The site on this target, an ArnR1-like winged helix-turn-helix domain from Chlamydiota, posed a problem of mixed chemistry. Its helices and neighbouring loops set nonpolar and aromatic side chains among acids, bases and amides, so a binder had to cover greasy surface without stranding polar groups. All structures here were computed, as was every verdict on whether a mutation helped, hurt or made no difference to binding; none was measured.

Target: MTQKAMTKDEIFVLKLYELAMQSGTPYGQIDCLEIAKAIGQNTKGAQVIARDLAQANFIKKAEVNKVYLTDHGLKLVSQIVEQQQKS

Starting nanobody: QVQLVESGGGVVQPGRSLRLSCAASGSLSNILAVGWYRQAPGKQRELVASIFTGTGSTNYADSVKGRFTISRDNSKNTMYLQMNSLKPEDTAVYYCYALKVIPLGGPGVARYDYWGQGTQVTVSS

Here is the predicted structure of the unmutated complex.
Amino acid sequence: MTQKAMTKDEIFVLKLYELAMQSGTPYGQIDCLEIAKAIGQNTKGAQVIARDLAQANFIKKAEVNKVYLTDHGLKLVSQIVEQQQKS
Amino acid sequence: QVQLVESGGGVVQPGRSLRLSCAASGSLSNILAVGWYRQAPGKQRELVASIFTGTGSTNYADSVKGRFTISRDNSKNTMYLQMNSLKPEDTAVYYCYALKVIPLGGPGVARYDYWGQGTQVTVSS
Repeated sequence: MTQKAMTKDEIFVLKLYELAMQSGTPYGQIDCLEIAKAIGQNTKGAQVIARDLAQANFIKKAEVNKVYLTDHGLKLVSQIVEQQQKS
Repeated sequence: QVQLVESGGGVVQPGRSLRLSCAASGSLSNILAVGWYRQAPGKQRELVASIFTGTGSTNYADSVKGRFTISRDNSKNTMYLQMNSLKPEDTAVYYCYALKVIPLGGPGVARYDYWGQGTQVTVSS
């Protein structure tokens, strides 16, 4: 992942975090389609991003089309935020 | 350690405005989000408004959209909640909140939730 520009994976995980925090926990389960809409991805693009993030253990899949952050994913979120604050 | 101190609560008539302030001090690195929660008697604490510090993105509960505005002044480590058009349903204790997440070695994180002491807002005639 680059230090200065966010990848599609990073954009996805940040939006997942933002939506999850609406329920008061960074581990909230969020509809993958809702994330796709928020980041400007079509359904297939979001499914590929989610699959790759799940294989890397940054997220896990739950009920149909829902995803949530792992501790690995939350660590990635914190690193992205730290990088954005330094720029 | 992060310390959060709210101010600006009070008793007001419906339709009036209040501005809450939250001053933050201590170790302020690694803060991912700041925001306001509220708790009315007999109800669960709910998110009112938040700022995602990475992007500055704001989020609001549906019940306050268009009436409340969250903002911050990073030079003063202070955030604000401007509450306009107050209704009796807004009566609650309002809490300032910050989420700190520190990466650990390996896959894990240390998560810390910080809360202020709360400030009472009462909207009644």

Residues are numbered sequentially along each chain, not by an antibody scheme. Each variant carried one nanobody mutation and was compared with the reference, the best design up to that point, which was initially the starting nanobody.

## Variant 1: S57F

S57, in CDR2, formed a hydrogen bond with the target's E18. Replacing it with phenylalanine was predicted to impair binding, and no reliable pose emerged. A bulky ring with no hydroxyl was probably a poor neighbour for the carboxylate.

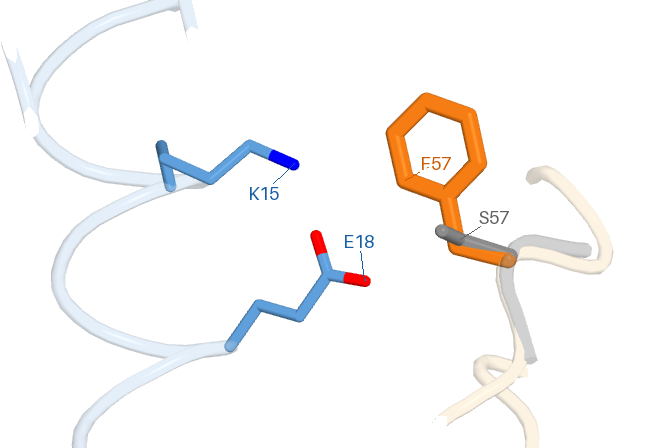
S57F laid onto the reference pose beside target K15 and E18, with the old side chain gray, the new one orange and target residues blue. Only one of the repeated predictions is pictured each time, with dashes for its possible hydrogen bonds; the description keeps to bonds found in a majority of the models.

## Variant 2: G108L

G108, in CDR3, only grazed the target's D71 and K75. The leucine variant ranked lower and could not be docked with confidence. A branched hydrocarbon may have been ill suited to these charged surroundings.

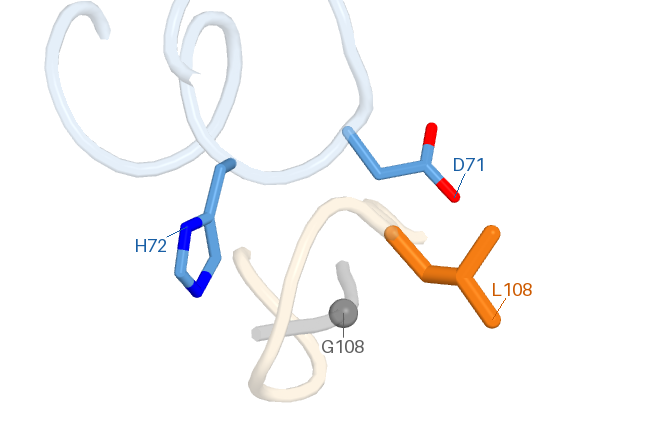
G108L superimposed on the reference pose, with target D71 and H72.

## Variant 3: P107R

P107, also in CDR3, rested against the target's H72. With arginine there, predicted binding was reduced and the arrangement of the complex became uncertain. The long cationic side chain may have been unwelcome near the target's H72 and K75.

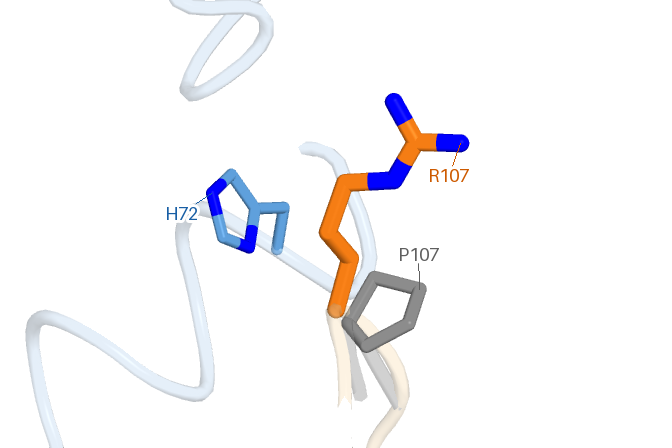
P107R and target H72.

## Variant 4: R111Q

R111 of CDR3 lay against P26 in a target loop. The glutamine variant was predicted to bind more weakly, without a well-defined pose. Glutamine is shorter and uncharged, so the loss could reflect reach, charge or both.

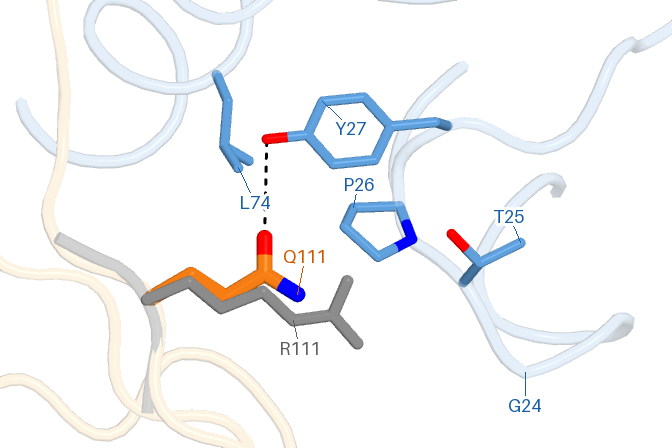
R111Q with target G24, T25, P26, Y27 and L74.

## Variant 5: N59F

N59, in CDR2, both packed against the target's Q22 and hydrogen-bonded to it. Phenylalanine was predicted to improve binding, and N59F became the reference.

The ring still lay against Q22, but the hydrogen bond was gone, as was the one between binder S57 and target E18. A gain despite these losses suggested that a nonpolar residue suited this position better than a polar partner for Q22.

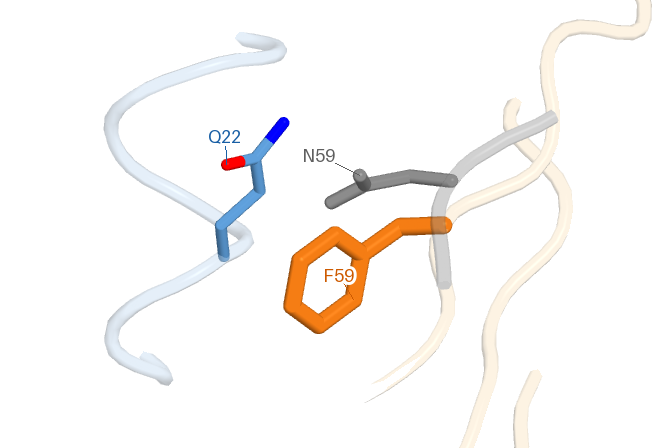
N59F beside target Q22.

## Variant 6: R111E

In the new reference, R111 contacted both P26 and Y27 of the target. Glutamate was predicted to diminish binding sharply, and the model settled on no convincing complex. Like glutamine, it lacked the length and the flat, positive guanidinium group that probably let arginine lie along these rings. Reversing the charge may have added to the cost.

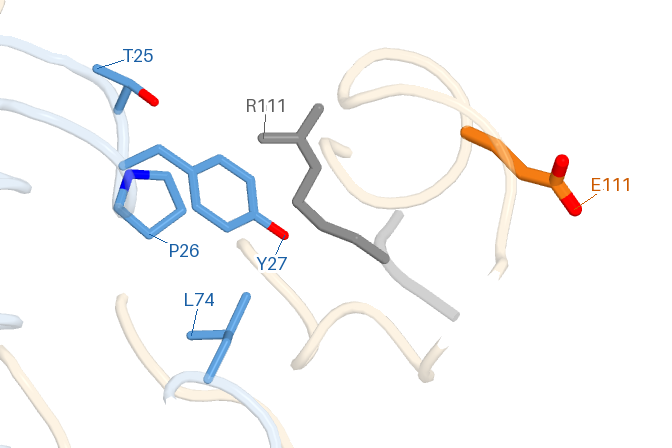
R111E placed on the reference pose, with target T25, P26, Y27 and L74.

## Variant 7: F52L

F52, in CDR2, was nestled against the target's Y17, E18 and M21. The leucine variant ranked far lower, with no trustworthy pose. Hydrophobicity alone was apparently insufficient: covering this stretch of helix probably took the broad face of an aromatic ring.

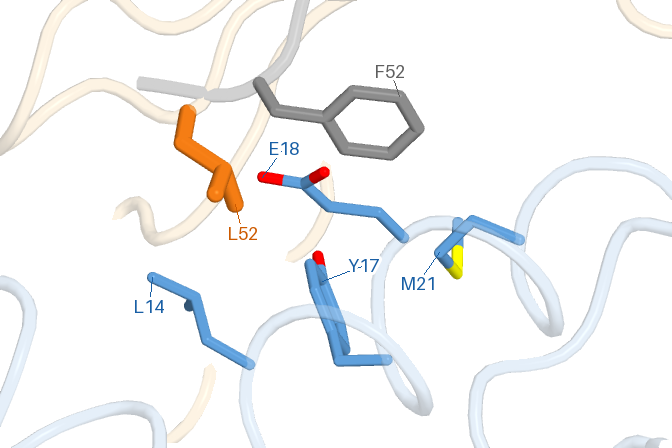
F52L among target L14, Y17, E18 and M21.

## Variant 8: G54S

G54 of CDR2 made only glancing contact with the target's V81 and Q84. Predicted binding was greatly reduced with serine, and the nanobody's placement was left in doubt. So little contact does not explain so large an effect. The loop may have needed a backbone conformation that only glycine adopts easily.

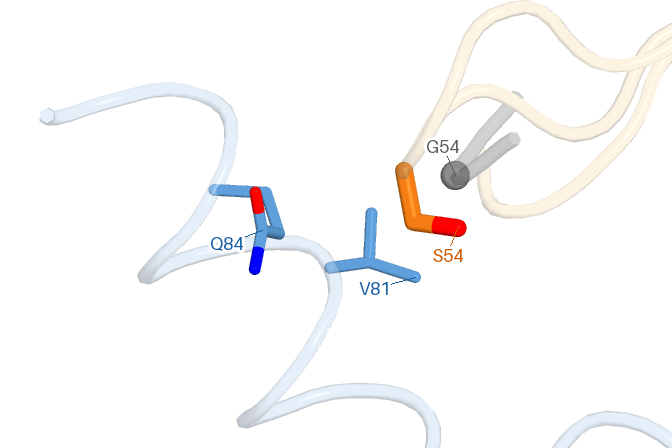
G54S near target V81 and Q84.

## Variant 9: G108R

G108 still lay at the fringe of the target's D71 and K75. Arginine was predicted to boost binding, and the reference became N59F+G108R.

R108 merely brushed K75, so direct contacts did not account for the gain. Arginine tolerates solvent exposure better than the leucine tried earlier, and longer-range attraction to the target's D71 was possible, though no salt bridge was seen.

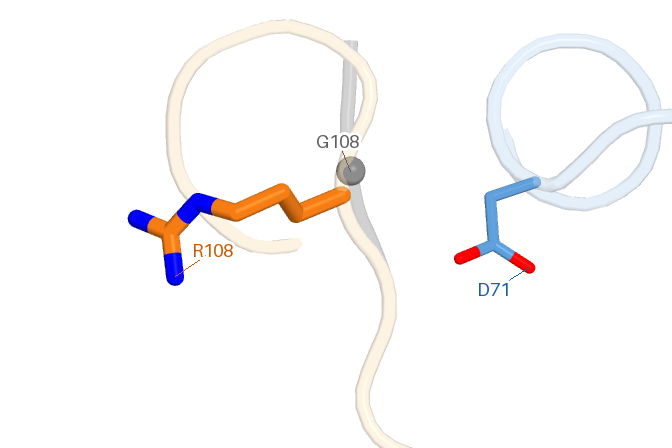
G108R and target D71.

## Variant 10: P107E

P107 packed against the target's H72, and their backbones shared a hydrogen bond. The glutamate variant was predicted to bind more tightly, making N59F+G108R+P107E the reference.

E107 kept both interactions and added hydrogen bonds to the target's N57 and H72. Elsewhere, binder L99 came to rest against target Y17. The carboxylate probably supplied acceptors for the amide and imidazole, which neither proline nor arginine could offer.

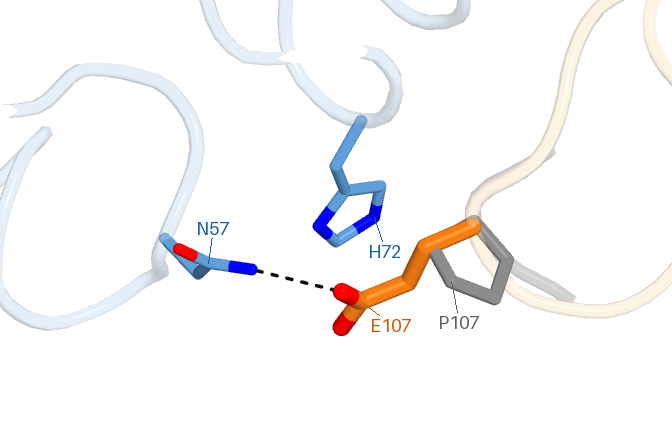
P107E with target N57 and H72.

## Variant 11: Y97L

Y97, at the base of CDR3, was in marginal contact with the target's M21. Leucine was predicted to impair binding severely and gave no credible pose. That slim contact offered little explanation; the tyrosine may instead have supported the surrounding nanobody structure.

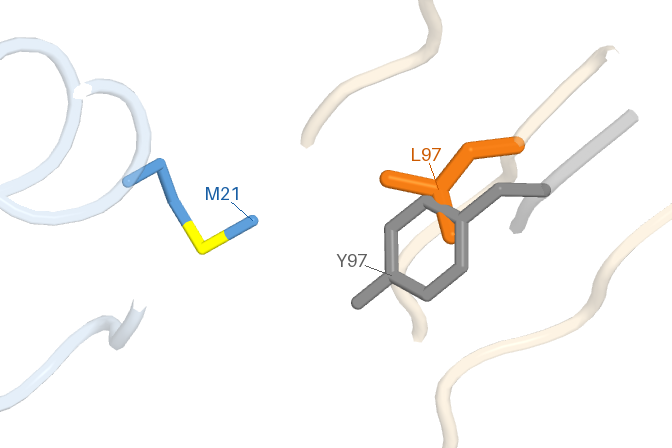
Y97L beside target M21.

## Variant 12: Y97M

The same tyrosine, at the edge of the target's M21, was next replaced by methionine. This variant ranked lower than the reference.

M97 still skimmed M21, but binder V101 no longer packed against target S78. That indirect change fitted a role for the ring in positioning CDR3, which flexible methionine perhaps filled better than leucine did.

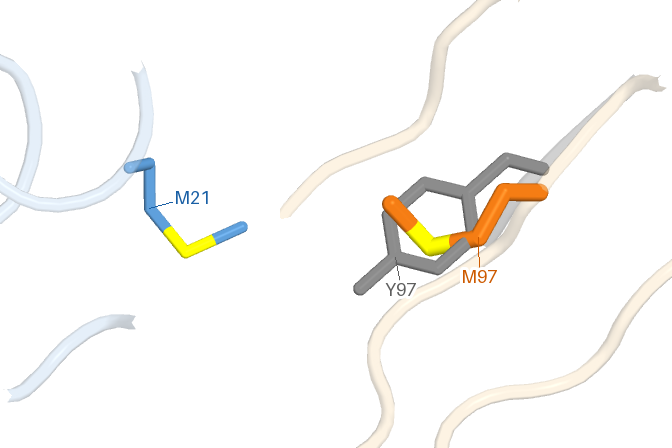
Y97M beside target M21.

## Variant 13: V109Q

V109, in CDR3, sat against the target's D71, L74 and K75. With glutamine, predicted binding fell steeply and no dependable complex was obtained. Although two of those neighbours are charged, valine probably engaged their hydrocarbon portions along with L74, in a niche unsuited to a longer, polar side chain.

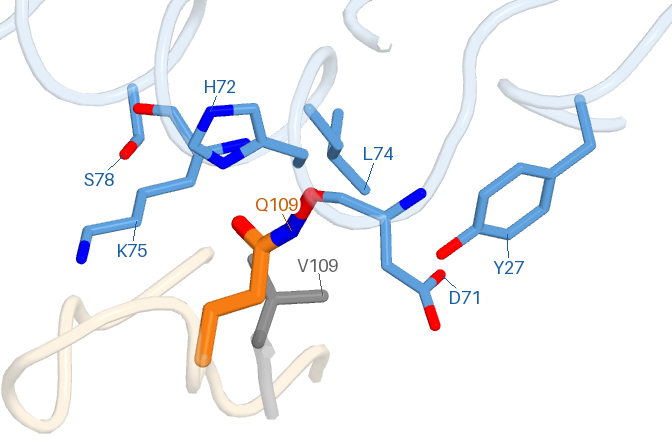
V109Q amid target Y27, D71, H72, L74, K75 and S78.

## Variant 14: F59P

F59 leaned on the target's Q22. With proline in its place, predicted binding was essentially unchanged, and the reference kept phenylalanine.

P59 hardly reached Q22. Extensive aromatic packing therefore seemed unnecessary here, and the nonpolar character common to both residues may have mattered more.

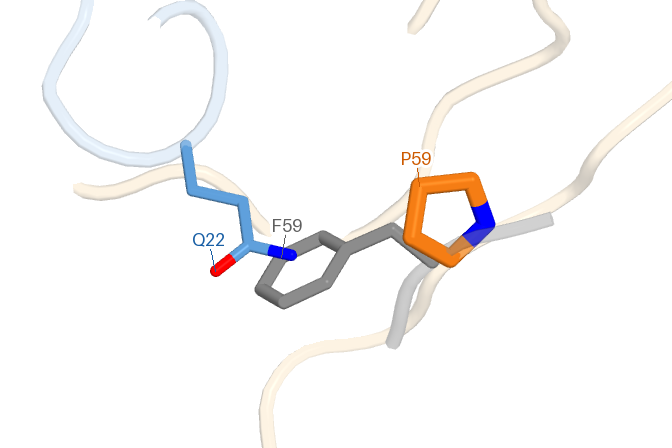
F59P and target Q22.

## Variant 15: S57R

By this stage binder S57 had only a light contact with the target's E18. The arginine variant was predicted to bind much more weakly, and its pose was unresolved. Although arginine can pair with glutamate, both it and phenylalanine fared badly here, which pointed to a lack of room. The target's nearby K15 may also have repelled it.

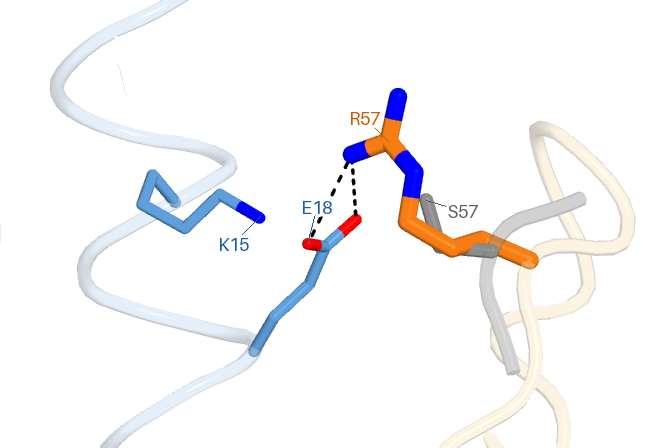
S57R with target K15 and E18.

## Variant 16: F59S

F59, still packed against the target's Q22, was changed to serine. The mutation was predicted to diminish binding.

S59 formed a hydrogen bond with Q22, while binder L99 lost its packing against target Y17. Both asparagine and serine had now bonded to Q22 and ranked below phenylalanine. Such a bond may have done little more than replace one with water.

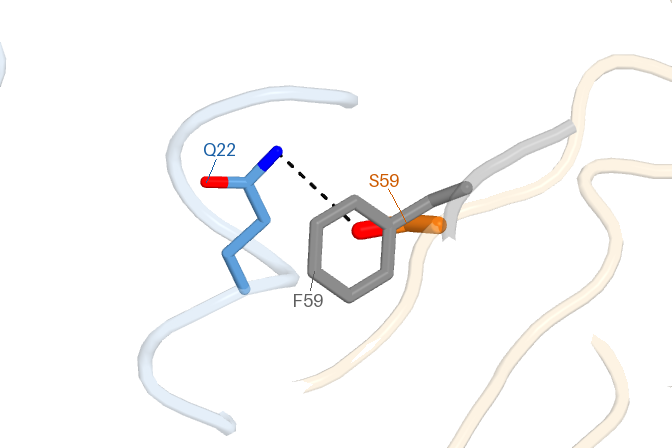
F59S and target Q22.

## Variant 17: E107G

E107 hydrogen-bonded to the target's N57 and H72, and also held H72 through packing and a backbone hydrogen bond. Glycine ranked far lower and yielded no reliable structure of the complex. It removed every side-chain interaction and probably loosened the loop as well, having neither glutamate's anchoring nor proline's rigidity.

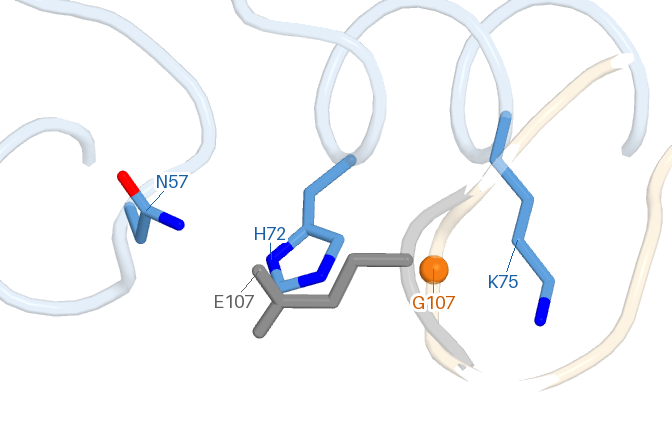
E107G with target N57, H72 and K75.

## Variant 18: L99H

L99, in CDR3, packed against the target's Y17 and M21. Predicted binding was improved with histidine, and the mutation was kept.

H99 retained both contacts, reached the target's P26 and formed a hydrogen bond with Y17. Around it, binder A33 gained packing against Y17, binder S57 recovered its hydrogen bond to target E18, and binder V101 made a backbone hydrogen bond to target S78. Binder L32 lost its backbone hydrogen bond to Y17. The imidazole probably suited this spot because it could pack as a flat ring while also engaging the tyrosine through a polar nitrogen.

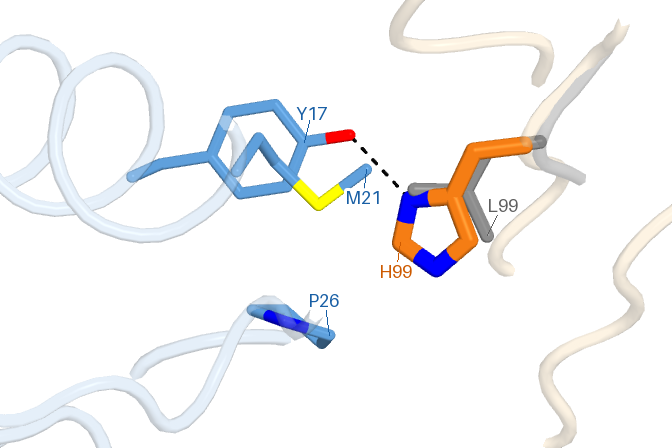
L99H with target Y17, M21 and P26.

## The final design

The best design overall was N59F+G108R+P107E+L99H. It ranked far higher than the starting nanobody, and its interface was predicted with confidence.

Final nanobody: QVQLVESGGGVVQPGRSLRLSCAASGSLSNILAVGWYRQAPGKQRELVASIFTGTGSTFYADSVKGRFTISRDNSKNTMYLQMNSLKPEDTAVYYCYAHKVIPLGGERVARYDYWGQGTQVTVSS

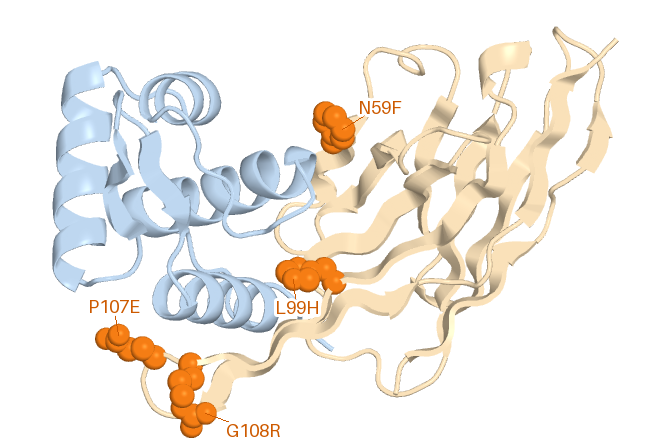
The whole final complex, with the target pale blue, the nanobody pale orange and the side chains that differ from the start as orange spheres.

## What the predictions favored

One part of the modelled interface centred on the target's Y17, E18, M21 and Q22. Here the predictions favored rings on the binder: phenylalanine at 52, histidine at 99 for combined packing and hydrogen bonding, and tyrosine at 97, possibly as a support for CDR3. Binder position 59 did best with a nonpolar residue, either phenylalanine or proline, and position 57 with a small serine facing E18. Glycine was preferred at 54 in the same loop.

The other part ran along the target's D71, H72, L74, K75 and S78. It favored glutamate at binder position 107, bonding to target N57 and H72, a compact hydrophobic valine at 109, and arginine at the peripheral position 108. Binder V101 and P103 packed along this helix, and the backbones of L104 and G106 hydrogen-bonded to target K75, though these four positions were not varied. Arginine was also preferred at binder position 111, against the target's P26 and Y27.

The predictions argued against bulk at binder position 57, even a small side chain at 54, aliphatic replacements at 52 and 97, and small polar residues at 59. They also disfavored arginine or glycine at 107, leucine at 108, and glutamine at 109, along with glutamine or glutamate at 111. Sparse contact was no guarantee that a position could be changed safely, as binder G54 and Y97 showed.